The binder covers a mixed patch on the HicB-like antitoxin domain of a bacterial toxin-antitoxin system: strands with exposed aromatic side chains, a short loop, and a helical face where hydrophobic and acidic residues sit side by side. It is a 93-residue minibinder that meets this surface with its second and third helices.

Target: MLITFKLEKDGKKWHAFCPELEGCHTFGATKEEALKNLKDAVMLYMEDEIENQSMKAVITVVELHKKASHV

Starting binder: SILRRLQAIILPVVRSLVKAGAKRLDALIADPRITPKDRDLAQRLKKRLGFVGENAVRSVKAGRDLPEVVKDYMAGFNFVMRRMRNIENRVYN

The two are predicted to dock like this:
């Protein structure tokens, strides 16, 4: 999975965002602050994705078991 | 203009929803039943919610395409609300 960090000036603040993650926007008074805030926001998405992938993997194994027993 | 009227409706709604979400997160953070892990998560969600609101307000004032602004806002807002409700279920149930 590709994660891009983009940074642009927005008035007196810096706007940092990740276009691959819908709604993932942060701001900071400096470039460094905006990027740190974006890193934290992306970490929230990654933690959530790992948890959901574990549930998806469990569901997939149950599905395959059902198909194998049908044979 | 119709654009100004839509902006005048959207901004108070965004601000009200962010304020309400922040208040619910503050209640979770202060609840003695919350685990340290969930308190940390609630604090990070509150910070995230602030940025969701700031992006929406800045985007509306900058004259960005309103359907895209609303879509972007809803994605960020719903992420925070879903994670917050999961914490509420653990703390209150």

All structures here, and every verdict on whether binding rises or falls, come from computation rather than measurement. Each variant is built on and compared with the reference, meaning the best design so far. Mutations are always in the binder.

R44N comes first, and predicted affinity worsens. In helix 2, R44 lies against the target's L44 and forms a salt bridge with its E47. Asparagine is shorter and neutral, so it probably cannot do both jobs. The variant can't be placed on the target reliably, and wherever that happens I can only reason from the old contacts.

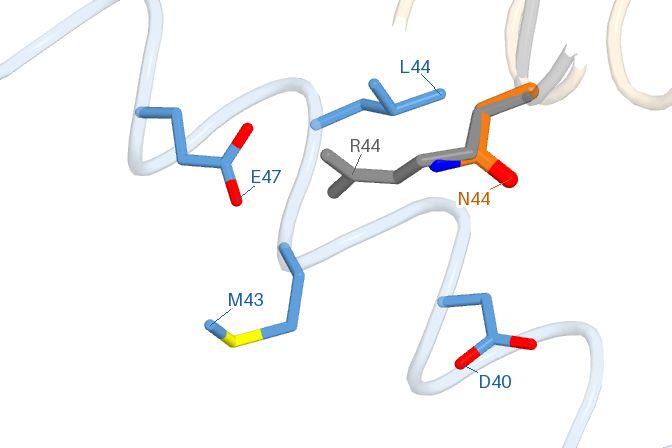
R44N overlaid on the reference pose near target D40, M43, L44 and E47, with the old side chain gray, the new one orange and target residues blue. The close-ups each come from a single predicted structure, whose polar contacts are dashed; the description keeps to bonds found in a majority of the models.

When you put K47N into the binder, predicted affinity falls. This helix 2 lysine hydrogen-bonds to target N37 and pairs with D40, though it also sits near the like-charged K36. No dependable pose emerges. Presumably its reach and attractive contacts outweigh that repulsion.

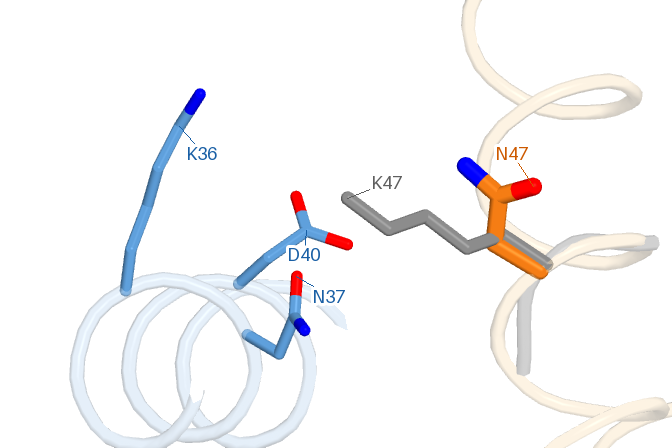
K47N beside target K36, N37 and D40.

A75M with R83Y is a probable impairment. In helix 3, A75 rests against target E22, while R83 bonds to the backbone of target L44 and forms a salt bridge with D48. Methionine may crowd the loop and tyrosine gives up the charge, but the complex is too uncertain to blame either.

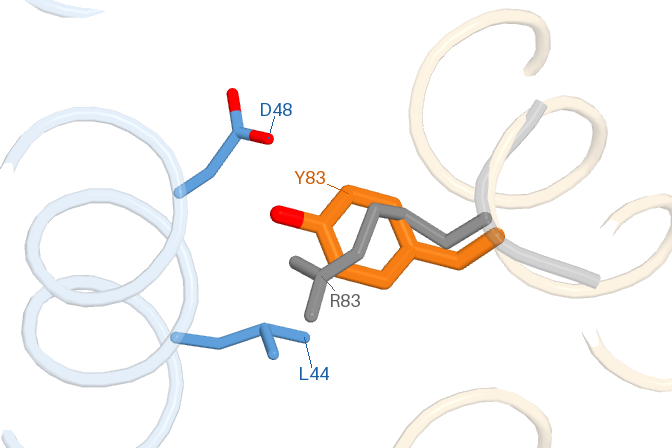
R83Y with target L44 and D48.

Next is D72H plus A75R, and modelled affinity drops. D72, in helix 3, hydrogen-bonds to target H25 and the backbone of G23. An arginine at 75 looks attractive beside target E22, yet the variant finds no clear binding arrangement. Both replacements are larger, so space may be tight here.

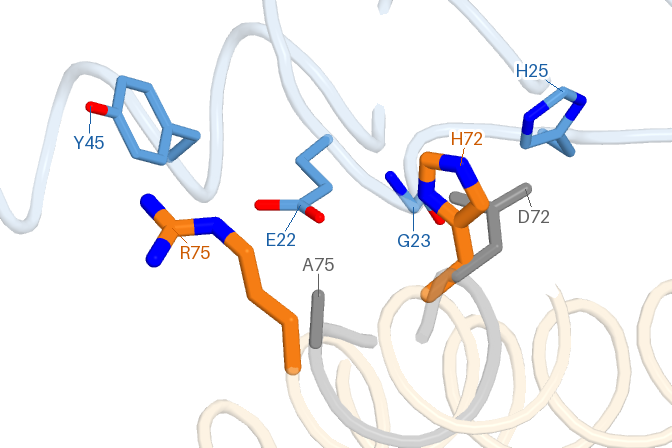
D72H and A75R near target E22, G23, H25 and Y45.

Make R82H and the binder is expected to bind less well. R82 reaches from helix 3 to form a salt bridge with target D48. Histidine is shorter and mostly uncharged at neutral pH, which could explain why the pose becomes unreliable.

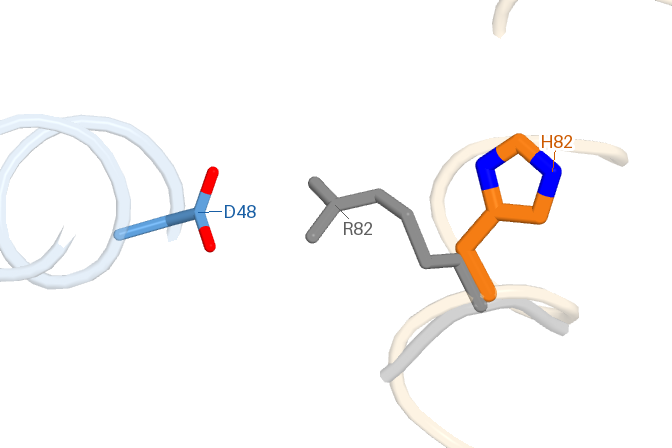
R82H next to target D48.

N55E and R83L together amount to a likely loss of affinity. N55, in helix 2, touches the target's H25 and F27 rings. Glutamate would put a charge against those rings, while leucine cannot keep R83's salt bridge to target D48. With an unresolved pose, either or both could be responsible.

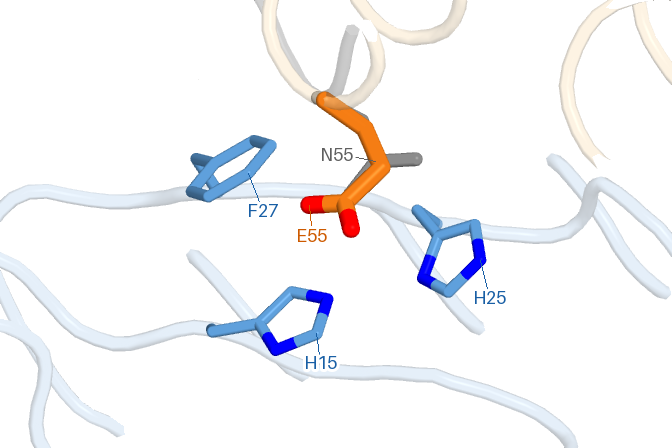
N55E among target H15, H25 and F27.

For F51I, the predicted affinity is lower. F51 sits in helix 2 against target T26, F27 and N37, bridging strand and helix. Isoleucine is hydrophobic too, but the variant doesn't dock convincingly, suggesting that the site needs the breadth of a flat ring.

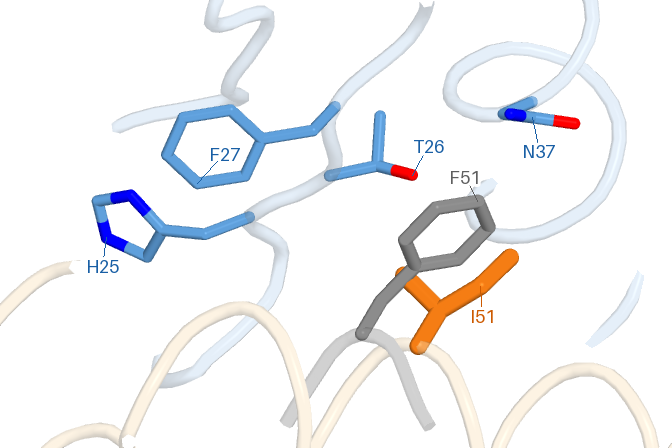
F51I with target H25, T26, F27 and N37.

Introduce R48I, F51L and E54Q, all in helix 2, and computed binding weakens. R48 hydrogen-bonds to target Y45 and the G23 backbone while touching A41 and L44. E54 pairs with target K13 and leans on F27. The variant removes hydrogen-bonding groups, a ring and a charge at once, and its uncertain pose can't separate the effects.

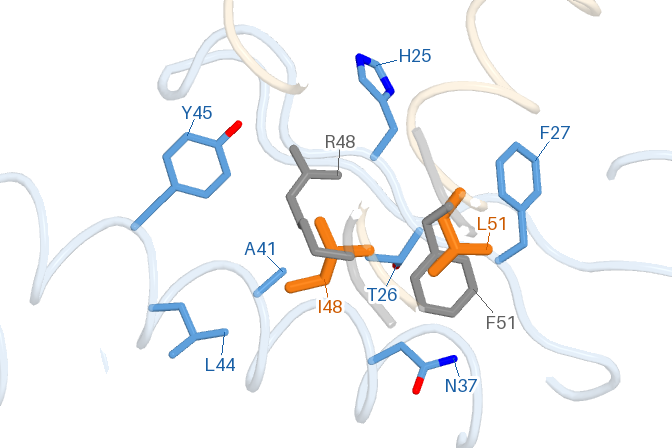
R48I and F51L near target H25, T26, F27, N37, A41, L44 and Y45.

D72F is a probable setback. A phenylalanine side chain cannot reproduce the aspartate's hydrogen bonds to target G23 and H25, and no trustworthy complex results. As with histidine, a ring may be too much to fit against this loop.

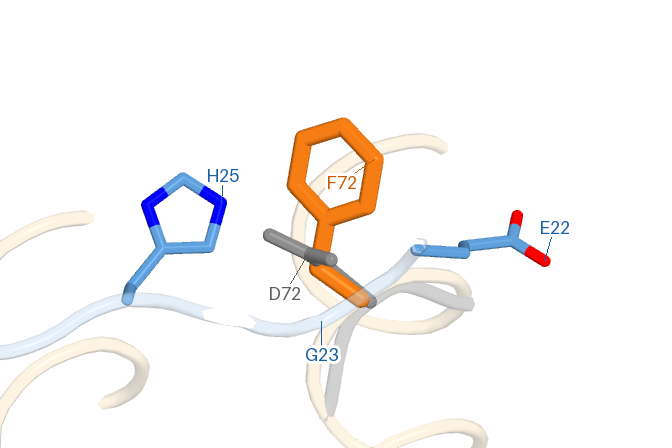
D72F facing target E22, G23 and H25.

With N55Y, K71R and D72T, predicted affinity improves greatly. Y55 meets target H25 and F27 as asparagine did, but offers a broad aromatic face. The rest looks like a loss: R71 in helix 3 only grazes target E22, where lysine had a salt bridge, T72 just brushes G23 and H25, and binder R48 loses its bond to target Y45. Tyrosine is my best guess for the gain, although the mutations arrive together. All three enter the reference.

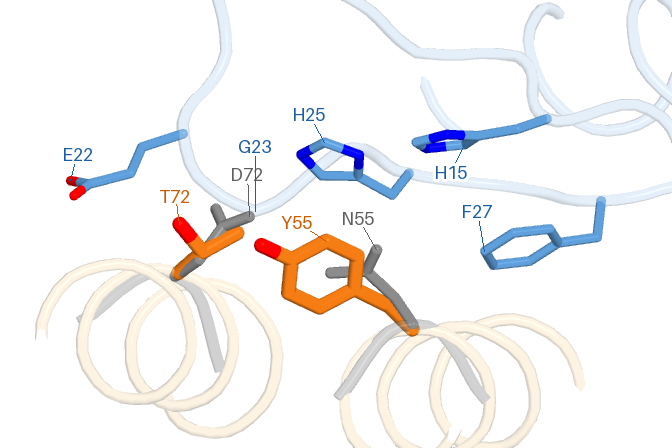
N55Y and D72T with target H15, E22, G23, H25 and F27.

When you add Y55M, R64K and R83K, predicted affinity falls sharply. Methionine removes the ring facing target H25 and F27. R64, in a loop, only skims target H15, and lysine at 83 keeps the charge but lacks arginine's broad hydrogen-bonding tip. The pose is no longer dependable, and the cost can't be divided among them.

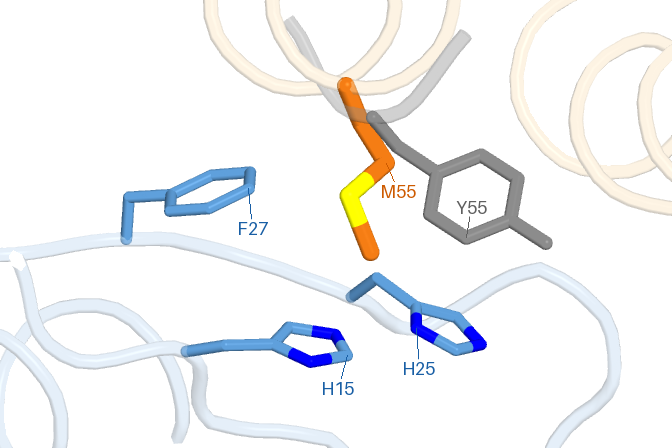
Y55M near target H15, H25 and F27.

Y55S alone is a probable major impairment, again without a settled pose. Serine keeps a hydroxyl but has almost no surface to offer target H25 and F27. This isolates position 55 and supports the idea that the tyrosine ring is doing real work.

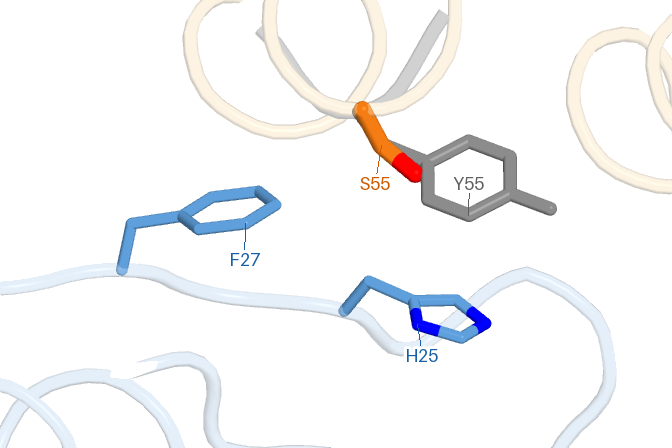
Y55S opposite target H25 and F27.

Then come R71K and T72S, and modelled affinity improves. The restored lysine lies against target E22. Serine hydrogen-bonds to target E22, H25 and the G23 backbone, where threonine was hardly in contact. Dropping threonine's methyl may let the hydroxyl settle closer, though the lysine could share the credit. This becomes the reference.

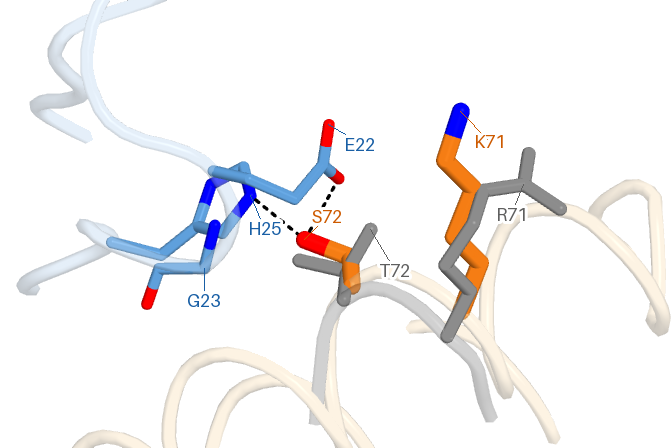
T72S and R71K against target E22, G23 and H25.

Put in R64T and F79L, and expected affinity declines. R64's glancing contact, here with target E8, disappears. In helix 3, F79 covers target L44 and Y45, whereas leucine reaches only Y45. Binder S72 also loses its bonds to target G23 and H25. Thinner hydrophobic coverage is a plausible cause, but it isn't tested alone.

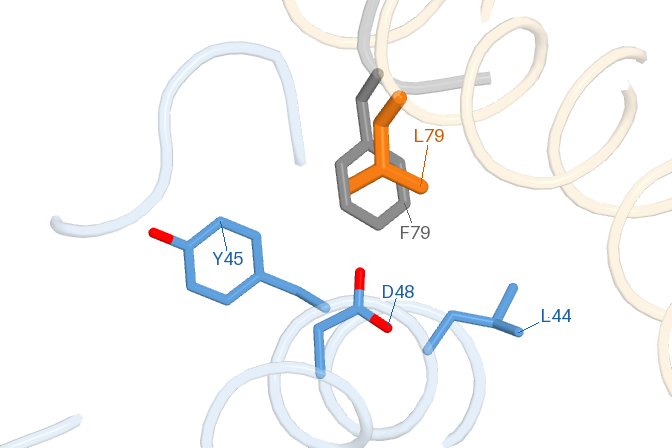
F79L with target L44, Y45 and D48.

R48T with E54F is likely a large step down. In the reference, R48 bonds to the backbone of target G23 and H25 and touches A41 and L44, while threonine scarcely reaches L44. F54 contacts target K13 and F27 but cannot form a salt bridge. Binder K47 also loses its pairing with target D40, and R58 its bond to the D10 backbone. A new contact between Y55 and target H15 apparently can't make up for these polar losses.

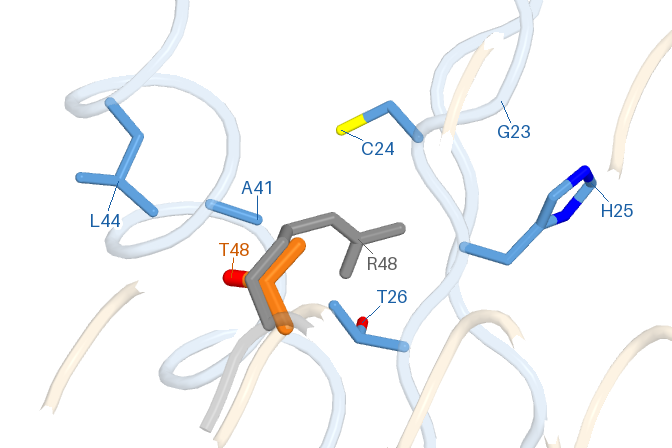
R48T near target G23, C24, H25, T26, A41 and L44.

For F51N, predicted affinity is much worse. Asparagine still touches target T26 but loses F27 and N37. Together with the isoleucine result, this suggests that position 51 needs both size and an aromatic surface.

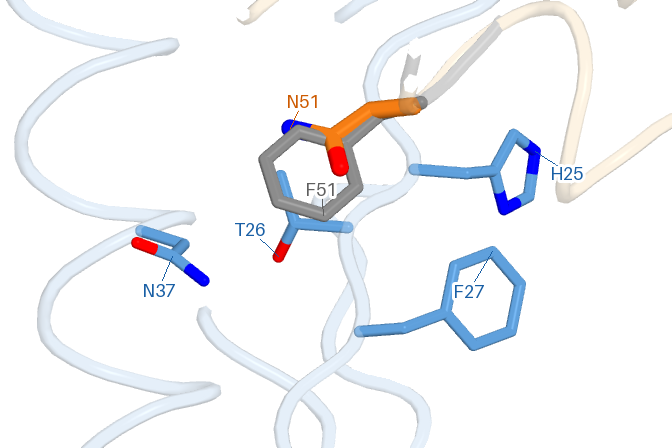
F51N beside target H25, T26, F27 and N37.

When you make R48Q, predicted affinity rises. Glutamine keeps the hydrogen bond to the target's H25 backbone and the contact with L44, giving up G23 and A41, while binder Y55 gains contact with target H15. Arginine's charge therefore seems dispensable. Glutamine may fit more comfortably while still reaching the backbone, which threonine does not. Q48 joins the reference.

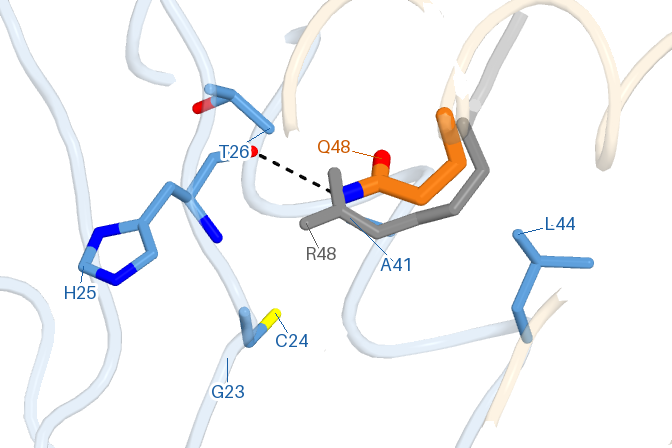
R48Q with target G23, C24, H25, T26, A41 and L44.

E54K plus G76N is a probable heavy loss. K54 still touches target F27, but now faces K13 with a like charge, and binder R58 loses contact with K13. In helix 3, G76 only grazes the target, whereas asparagine meets G23 and hydrogen-bonds to Y45. I suspect the charge reversal, though the added bulk at 76 could also hurt.

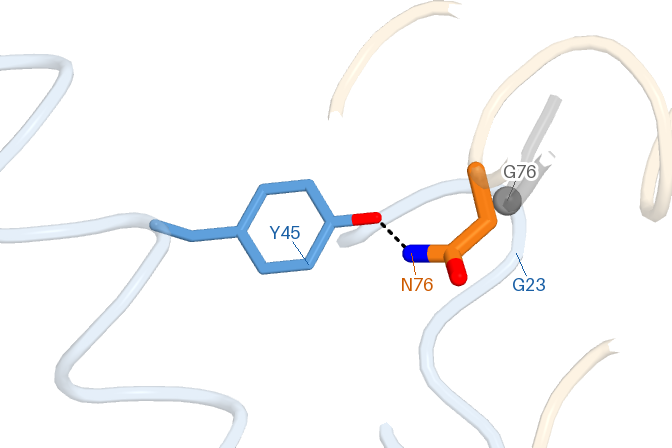
G76N near target G23 and Y45.

With K37E, E54S and R64M, computed affinity drops steeply. Binder position 37, in helix 2, has no stable target contact before or after, and methionine loses R64's faint contact with target H15. S54 retains target F27 but not the K13 salt bridge, and R58 again leaves K13. That points toward position 54 without isolating it.

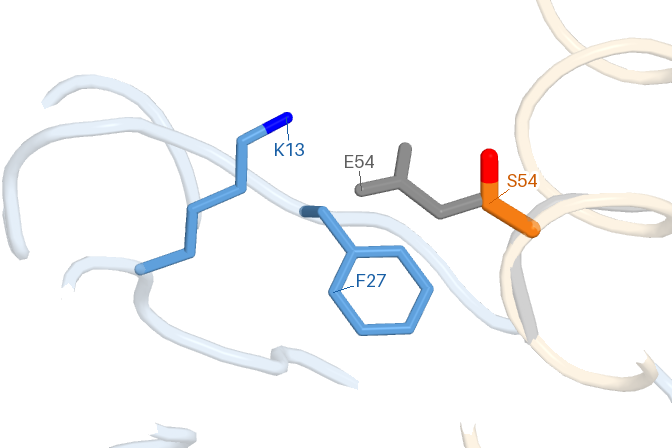
E54S with target K13 and F27.

The best design overall is the reference carrying R48Q, N55Y and D72S, with K71 back as it began. It has a confidently modelled interface and is predicted to bind far better than the starting binder.

Final binder: SILRRLQAIILPVVRSLVKAGAKRLDALIADPRITPKDRDLAQRLKKQLGFVGEYAVRSVKAGRDLPEVVKSYMAGFNFVMRRMRNIENRVYN

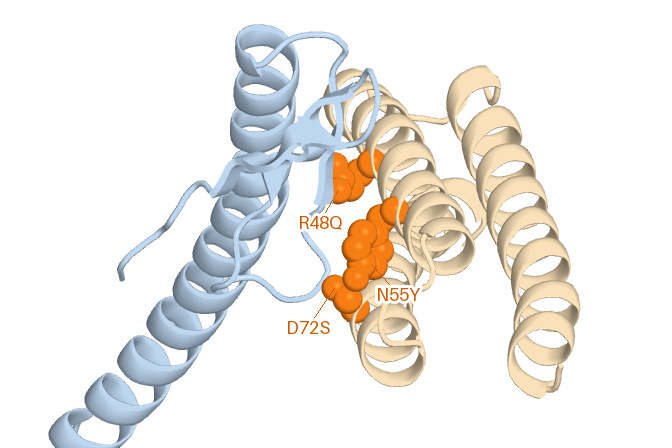
The final complex, with the target pale blue, the binder pale orange and side chains that differ from the start as orange spheres.

For this target, the predictions favor aromatic side chains at the core of the interface: binder F51 against target T26, F27 and N37, Y55 against H15, H25 and F27, and probably F79 over L44 and Y45. Beside these, they favor glutamine at 48 to reach the target's H25 backbone, and a small polar serine at 72 to bond with E22 and H25, with K71 and A75 resting on E22.

Around that core, they favor long charged side chains. Binder R44 pairs with target E47, R58 with D10, R82 with D48, and R83 with D48 and E51. K47 hydrogen-bonds to target N37, although its original salt bridge to D40 is absent from the final model. E54 pairs with target K13, and every variant replacing it fares worse, always alongside other mutations.

The predictions argue against shrinking the aromatics, putting rings at 72, or trading the basic residues at 44, 47 and 82 for shorter neutral ones. Less certainly, since these changes never appear alone, they also discourage bulk at 75 or 76, replacing R83, and a positive charge at 54.